User: The target is a bacterial VapC family toxin from a type II toxin-antitoxin system, and the design is a 91-residue minibinder. How does it sit?

Target: MKGKMPGTYLLDTAPLIYLMSNEDSVPSAVRRELADPGSEVFYSQISLWEIQIKYQLGKLPMSDEPAVVLPRELARYGFTKLDLTDAGIFGLSRLPSVHRDPFDRLLIVQAKLTGSTLVSPDKIFSKYPITIFW

Starting design: MIEAQHPAIEEGEARVHRLEDRAEAIGIEYEDWTPEEQAAADRMDDAYDDVFQLRKNDGNNSPEERARIVAALHREADAFEAVIARLRRRQ

Co-folded model of the target and the binder:
């Protein structure tokens, strides 16, 4: 045991999808940390919205519709919903204009407001004042 | 369940994760690696990000572009595998 303390994490949409499709797309160290019973692991309704859109566009095949699959899988992992708030939405005005993805930008604000570490493979997030884990 | 979408990409990602696990198991910290060893790790990390961007931009890249980027990842992974061998000899 390296003496690592459990943290507070917010999942980006990609890792959430990977955990429900092919866990090997998530590094083993990340999977271990997310499974630690002392860790607080959040998901965002923003990610549910993005998944719903991809499903309806035919870009994300699933065994059943998201309303069936996602609650079941989220409960299985024990992930906690992080609600989108007015502060989250209006916090967008304080983000630098690094990129335009509205889902990513809202996740960044949610991570900042909660002090959560964002779990994501995407290097674009390193350009924002948040902690990234991958 | 959500079906696996990109087998060649996912295989490349999994390979990188396995190499990182092997490197960590050696027990020599990144800060103690030579600059050349660090550079090889950094190049593999950059190639990994390029592969992730293919997933992120699904539908906007060609089969030729995907093949080129996946091949580049494997070339950098090969170079990093040689770094692992050198690190093991020092341990």

Advisor: The structures and outcomes here are all computed predictions, with no binding measurements behind them. The binder's N-terminal loop pairs its backbone with target Met20, Pro61 and Ser63, setting its Ile2 in a hydrophobic patch. Helix 1 runs along the target from Asn22 to Ser28. On helix 2, Phe52 rests against target Ala14, Pro121 and Asp122, while charged side chains pair with target Asp104, Asp122 and Lys123. This design is the baseline until a candidate improves on it.

User: Binder Glu10, in helix 1, hydrogen-bonds to target Asn22. Does Glu10His gain or lose predicted affinity?

Advisor: It is predicted to lose affinity. The candidate has no reliable pose, so its contacts cannot explain why.

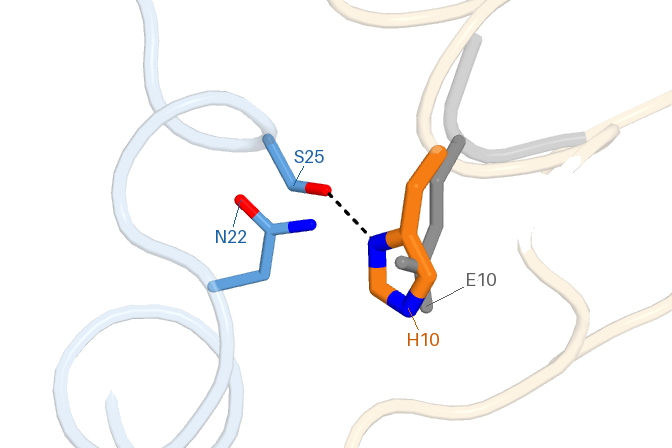
Glu10His beside target Asn22 and Ser25, with the old side chain gray, the new one orange and target residues blue. Throughout, dashed lines are the polar contacts of just the one model drawn; the text follows the consensus of the predictions, so the two can differ.

User: Arg55, in binder helix 2, lies against target Tyr18 and hydrogen-bonds to target Ser25. What does Arg55Pro do to affinity?

Advisor: It sharply lowers predicted affinity, and the binder's placement becomes uncertain. Proline lacks a backbone amide hydrogen and probably disrupts the helix.

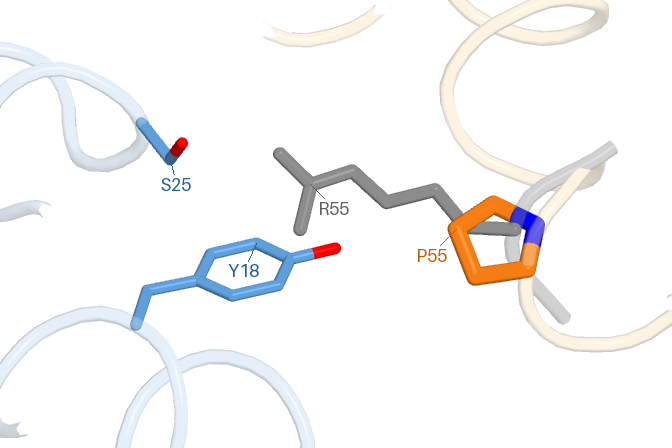
Arg55Pro laid onto the earlier design's pose, with target Tyr18 and Ser25.

User: Back at binder Glu10 and its bond to target Asn22, is Glu10Leu tighter or looser than the baseline?

Advisor: Much looser in the prediction. No dependable pose emerges, though leucine's inability to form side-chain hydrogen bonds may matter.

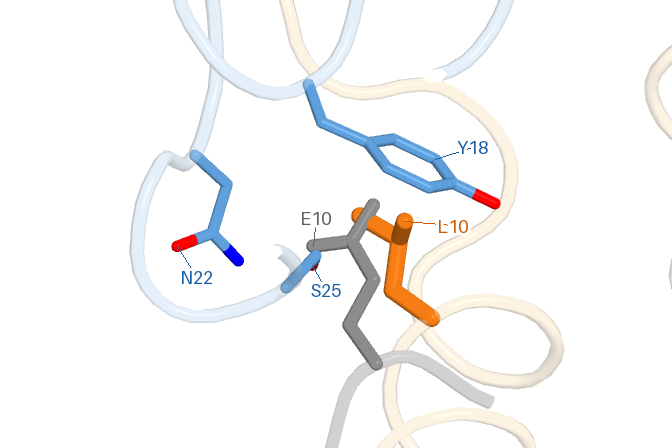
Glu10Leu with target Tyr18, Asn22 and Ser25.

User: Gly59, in a binder loop, has no stable target contact. What is the expected outcome of Gly59Asp?

Advisor: Probably improved binding. The aspartate meets target Lys59 in a salt bridge, which plausibly adds an anchor where glycine offered none. The edit joins the baseline.

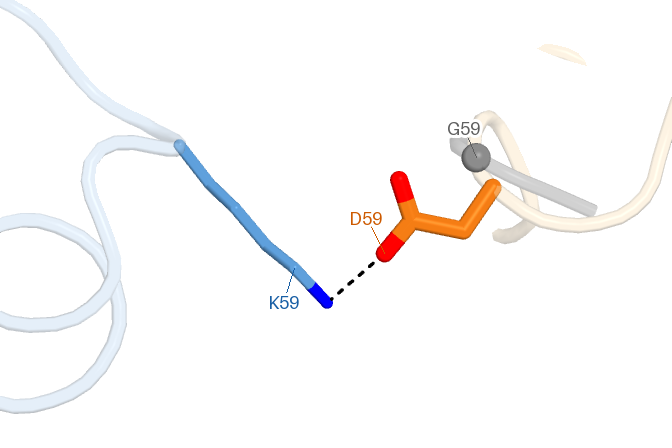
Gly59Asp with target Lys59.

User: Tyr48, in binder helix 2, touches and hydrogen-bonds to target Trp134. Does Tyr48Val gain or lose affinity?

Advisor: It loses predicted affinity. Valine makes no lasting target contact, probably because it is too short, and binder Arg55 also loses its bond to target Ser25.

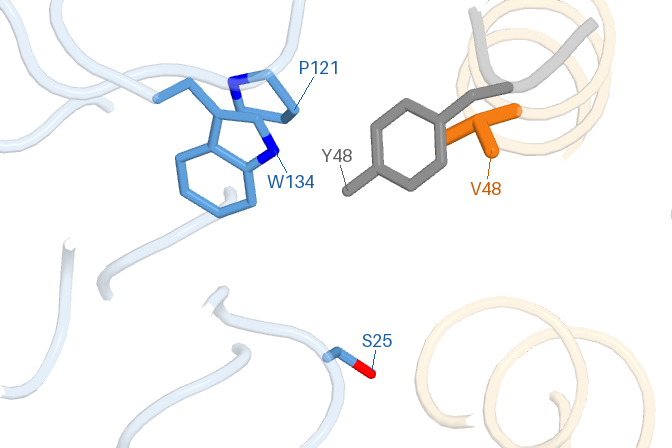
Tyr48Val with target Ser25, Pro121 and Trp134.

User: Lys56, on the same helix, forms salt bridges with target Asp104 and Asp122. What does Lys56Glu do?

Advisor: It lowers computed affinity. The bridges vanish, and glutamate only grazes target Ala14. This acidic patch likely repels another negative charge.

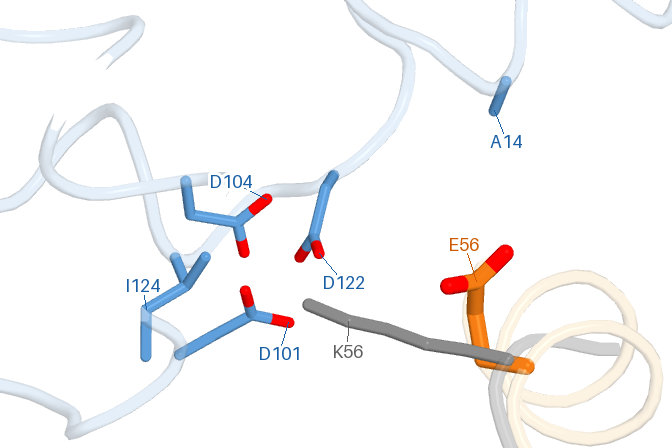
Lys56Glu with target Ala14, Asp101, Asp104, Asp122 and Ile124.

User: Ile2, in the binder's opening loop, nestles among target Ile17, Met20, Ser21, Leu60 and Met62. Is Ile2Leu tighter or looser?

Advisor: Neither; predicted affinity roughly matches the baseline, which keeps isoleucine. Leucine holds the same neighbours and the backbone bond to target Met20, although binder Glu3 lets go of target Pro61. The patch seems to accept either hydrophobic shape.

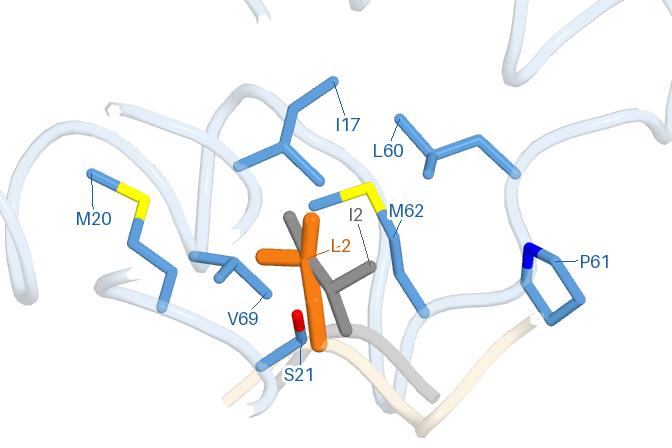
Ile2Leu with target Ile17, Met20, Ser21, Leu60 and Met62.

User: Glu13, in binder helix 1, only brushes target Tyr18 and Ser25. What is expected of Glu13Met?

Advisor: Probably unchanged binding, so the baseline stays. Methionine and binder Phe52 both settle against target Tyr18, while binder Tyr48 loses its packing with target Trp134. These shifts may cancel.

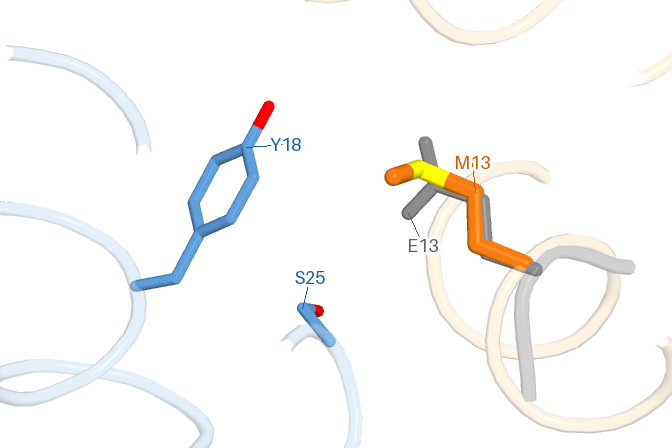
Glu13Met with target Tyr18 and Ser25.

User: Binder Arg55 contacts target Tyr18 and Ser25. Does Arg55Lys gain or lose affinity?

Advisor: It loses affinity in the model. Lysine touches and hydrogen-bonds to target Tyr18 but lacks the bond to target Ser25. That exchange does not clearly explain the decline.

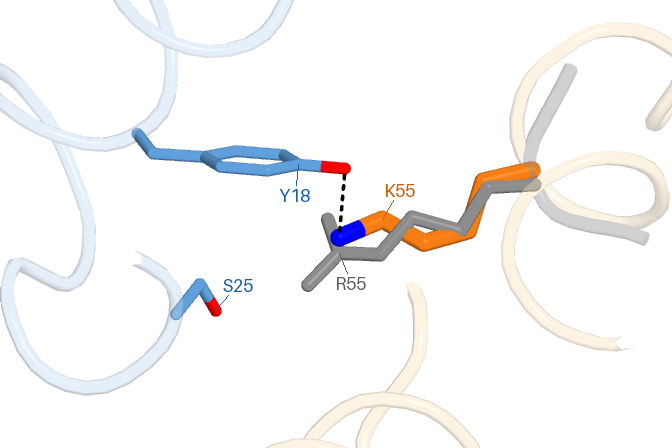
Arg55Lys with target Tyr18 and Ser25.

User: Ala4, in the binder's opening loop, makes no consistent target contact. What does Ala4Pro do to affinity?

Advisor: It raises predicted affinity and is carried forward. Proline only skims target Ser21, so the benefit may come from stiffening the loop in a shape that suits the target.

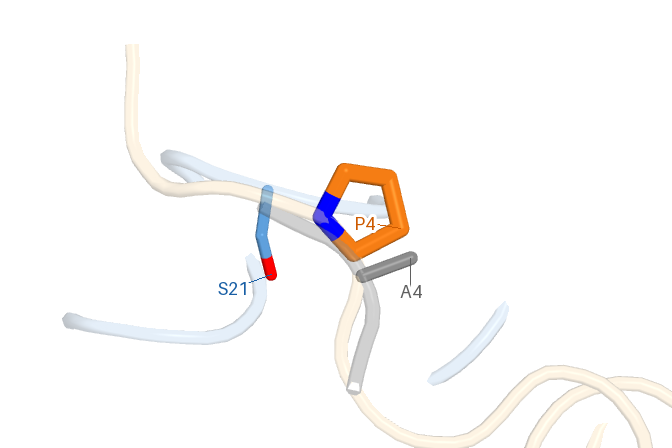
Ala4Pro with target Ser21.

User: In this baseline, binder Glu13 hydrogen-bonds to target Ser25, while binder Arg55 bonds to target Tyr18 and Ser25 and leans on that tyrosine. Are Glu13Met and Arg55Asp together tighter or looser?

Advisor: Tighter, by prediction, and both enter the baseline. Both new side chains lie against target Tyr18, and the aspartate hydrogen-bonds to it. Binder Glu10 also reaches that tyrosine and trades a bond to target Asn22 for one to target Ser21. Binder Asp46 loses its bridge to target Lys123, but binder Asp49 escapes the like charge of target Asp122.

A better fit around the tyrosine may be responsible. Glu13Met alone was neutral on an earlier baseline and Arg55Asp has no separate test, so the credit stays with the pair.

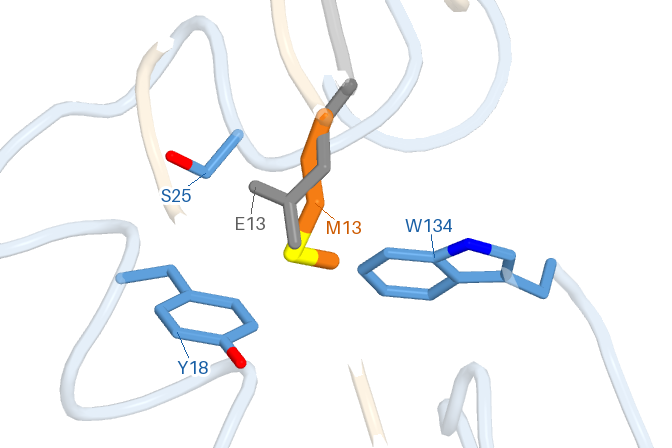
Glu13Met with target Tyr18, Ser25 and Trp134.

User: Tyr30 sits in a binder loop without a regular target partner. What is the expected outcome of Tyr30Arg?

Advisor: Probably unchanged binding, and the edit is not kept. Arginine finds no partner either, which likely explains the indifference, though binder Asp55 loses its packing with target Tyr18.

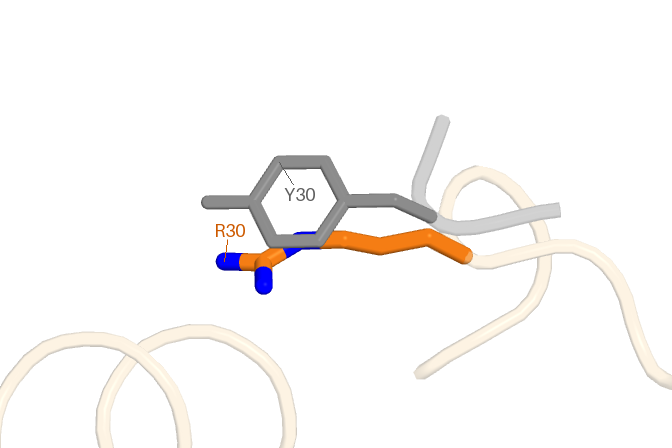
Tyr30Arg, with no target residue close enough to draw.

User: Leu54, in binder helix 2, also lacks a stable target contact. Does Leu54Ala gain or lose affinity?

Advisor: It gains predicted affinity and becomes the baseline. Alanine does not engage the target either, but binder Asp58 gains a salt bridge to target Lys59, while binder Asp55 loses packing with target Tyr18. The smaller side chain may let the nearby loop settle differently.

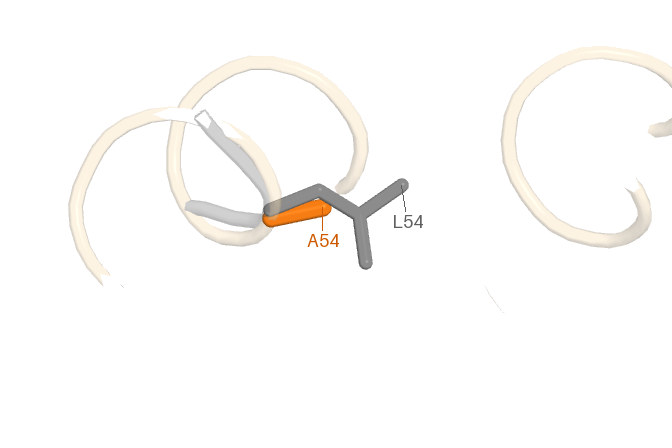
Leu54Ala, with no target residue close enough to draw.

User: The binder's own Ala14, in helix 1, rests on target Asp24. What does Ala14Pro do?

Advisor: It lowers modelled affinity. Proline touches target Asp24 and Ser25, but binder Pro4, Gln5 and Glu10 lose their respective contacts with target Ser21, Lys59 and Tyr18. A distorted helix is a likely cause.

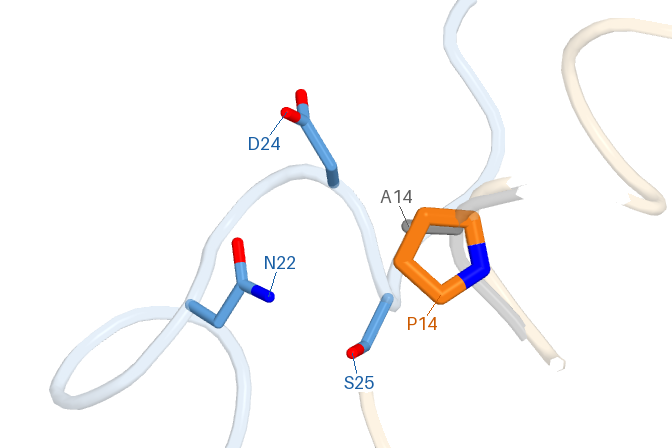
Ala14Pro with target Asn22, Asp24 and Ser25.

User: Binder Glu10 now lies against target Tyr18 and hydrogen-bonds to the target's Ser21, Ser25 and Asn22 backbone. Is Glu10Val tighter or looser?

Advisor: Far looser, as modelled. Valine makes only glancing contact with target Asn22 and Ser25. Together with the histidine and leucine results, this suggests that the site depends on glutamate's reach and its ability to accept hydrogen bonds.

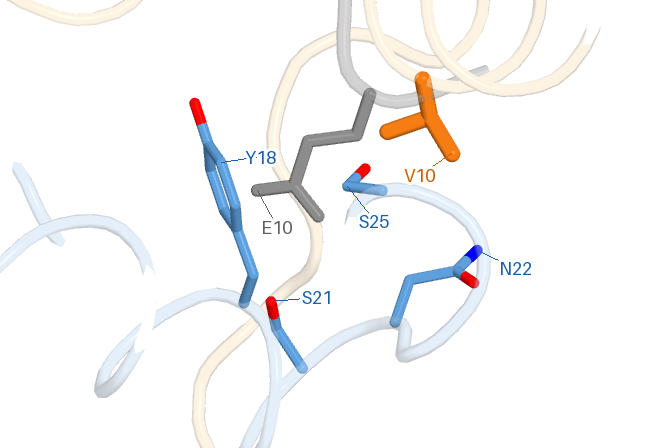
Glu10Val with target Tyr18, Ser21, Asn22 and Ser25.

User: Binder Met13 sits against target Tyr18 and Ser25. What is expected of Met13Trp?

Advisor: Greatly diminished binding is expected. Tryptophan keeps those neighbours, but binder Glu10 parts from target Tyr18, and the opening loop loses contacts with target Ser21 and Lys59. The rigid ring may be too bulky where flexible methionine fits.

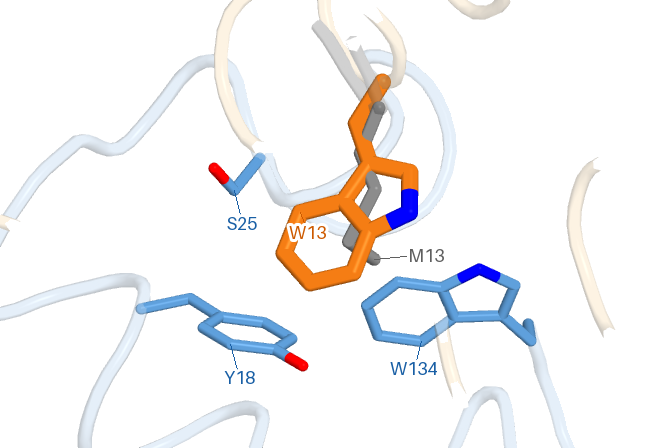
Met13Trp with target Tyr18, Ser25 and Trp134.

User: Binder Ile2 now tucks against target Met20, Leu60 and Met62. Does Ile2Gln gain or lose affinity?

Advisor: It loses a great deal of predicted affinity. Glutamine touches target Met20 and Val69 and hydrogen-bonds to target Ser63, while binder Met1 and Glu3 lose their backbone bonds to target Ser63 and Pro61. The polar amide probably suits the hydrophobic patch poorly and pulls the loop out of register.

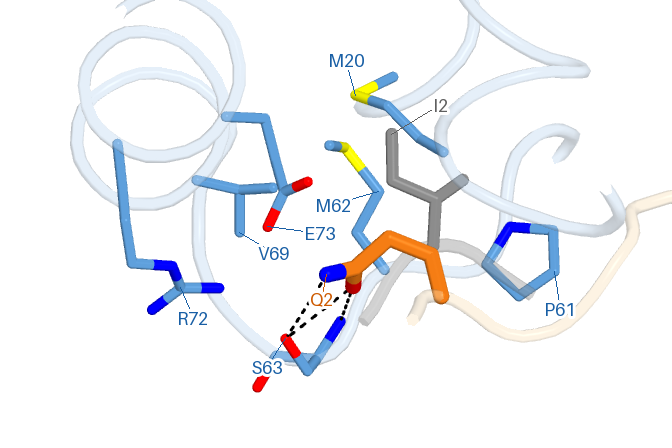
Ile2Gln with target Met20, Pro61, Met62, Ser63 and Val69.

User: His17, in binder helix 1, hydrogen-bonds to the backbone of target Asp24 and lies along target Ser25, Val26 and Pro27. What does His17Tyr do?

Advisor: It steeply lowers computed affinity. Tyrosine keeps the packing but drops the backbone bond. It instead touches and hydrogen-bonds to target Trp134, which loses its bond to binder Tyr48. The longer side chain seems to miss one partner and compete for another.

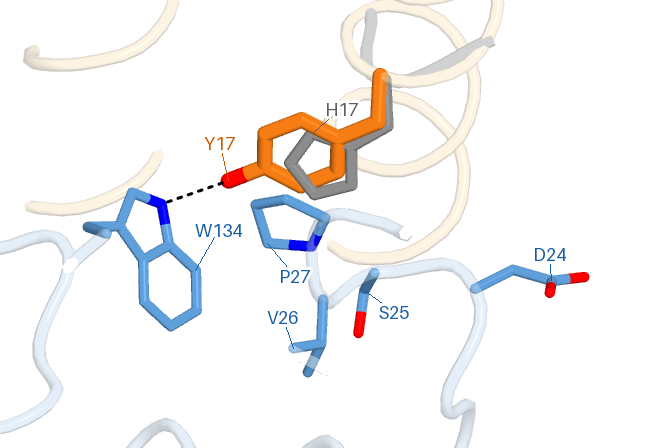
His17Tyr with target Asp24, Ser25, Val26, Pro27 and Trp134.

User: Gln5, in the binder's opening loop, leans on target Lys59. Is Gln5Asp tighter or looser?

Advisor: It is predicted to be looser. Aspartate still touches that lysine but forms no salt bridge despite the opposite charge. The contacts leave the loss unexplained.

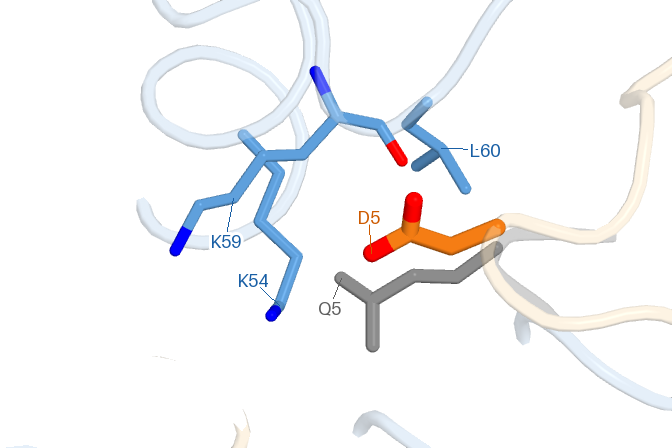
Gln5Asp with target Lys54, Lys59 and Leu60.

User: Which design comes out best?

Advisor: The one carrying Ala4Pro, Glu13Met, Leu54Ala, Arg55Asp and Gly59Asp. It is predicted to bind far better than the start, with a confidently modelled interface.

Final design: MIEPQHPAIEEGMARVHRLEDRAEAIGIEYEDWTPEEQAAADRMDDAYDDVFQADKNDDNNSPEERARIVAALHREADAFEAVIARLRRRQ

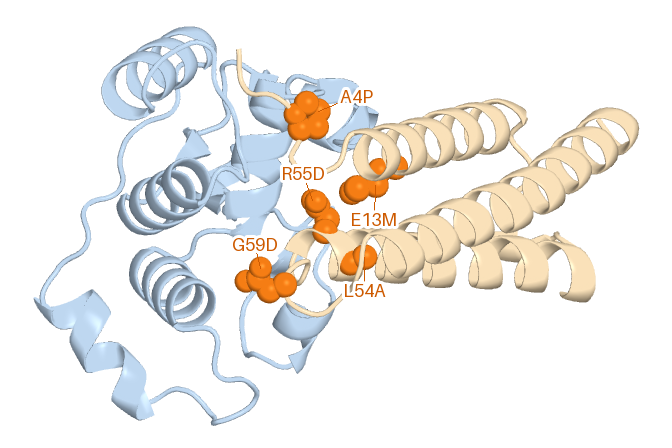
The final complex, with the target pale blue, the binder pale orange and side chains that differ from the start as orange spheres.

User: What does this target want from a binder?

Advisor: The predictions favor isoleucine or leucine at binder position 2, against target Met20, Leu60 and Met62, in a backbone-paired loop with proline at position 4. In helix 1, they favor Glu10 for bonding to target Ser21, Asn22 and Ser25, and His17 for the backbone of target Asp24. Around target Tyr18, they favor binder Met13 and Asp55 together.

In helix 2, they favor Tyr48 reaching target Trp134, a small residue at position 54, and positive Lys56 facing target Asp104 and Asp122. Acidic residues in the following loop suit target Lys59. Binder Phe52 also sits in the interface, though no edit tests it.

They disfavor proline at binder helix positions 14 and 55, a polar residue at 2, aspartate at 5, any tested replacement of Glu10, larger rings at 13 and 17, a short side chain at 48, lysine at 55 and a negative charge at 56.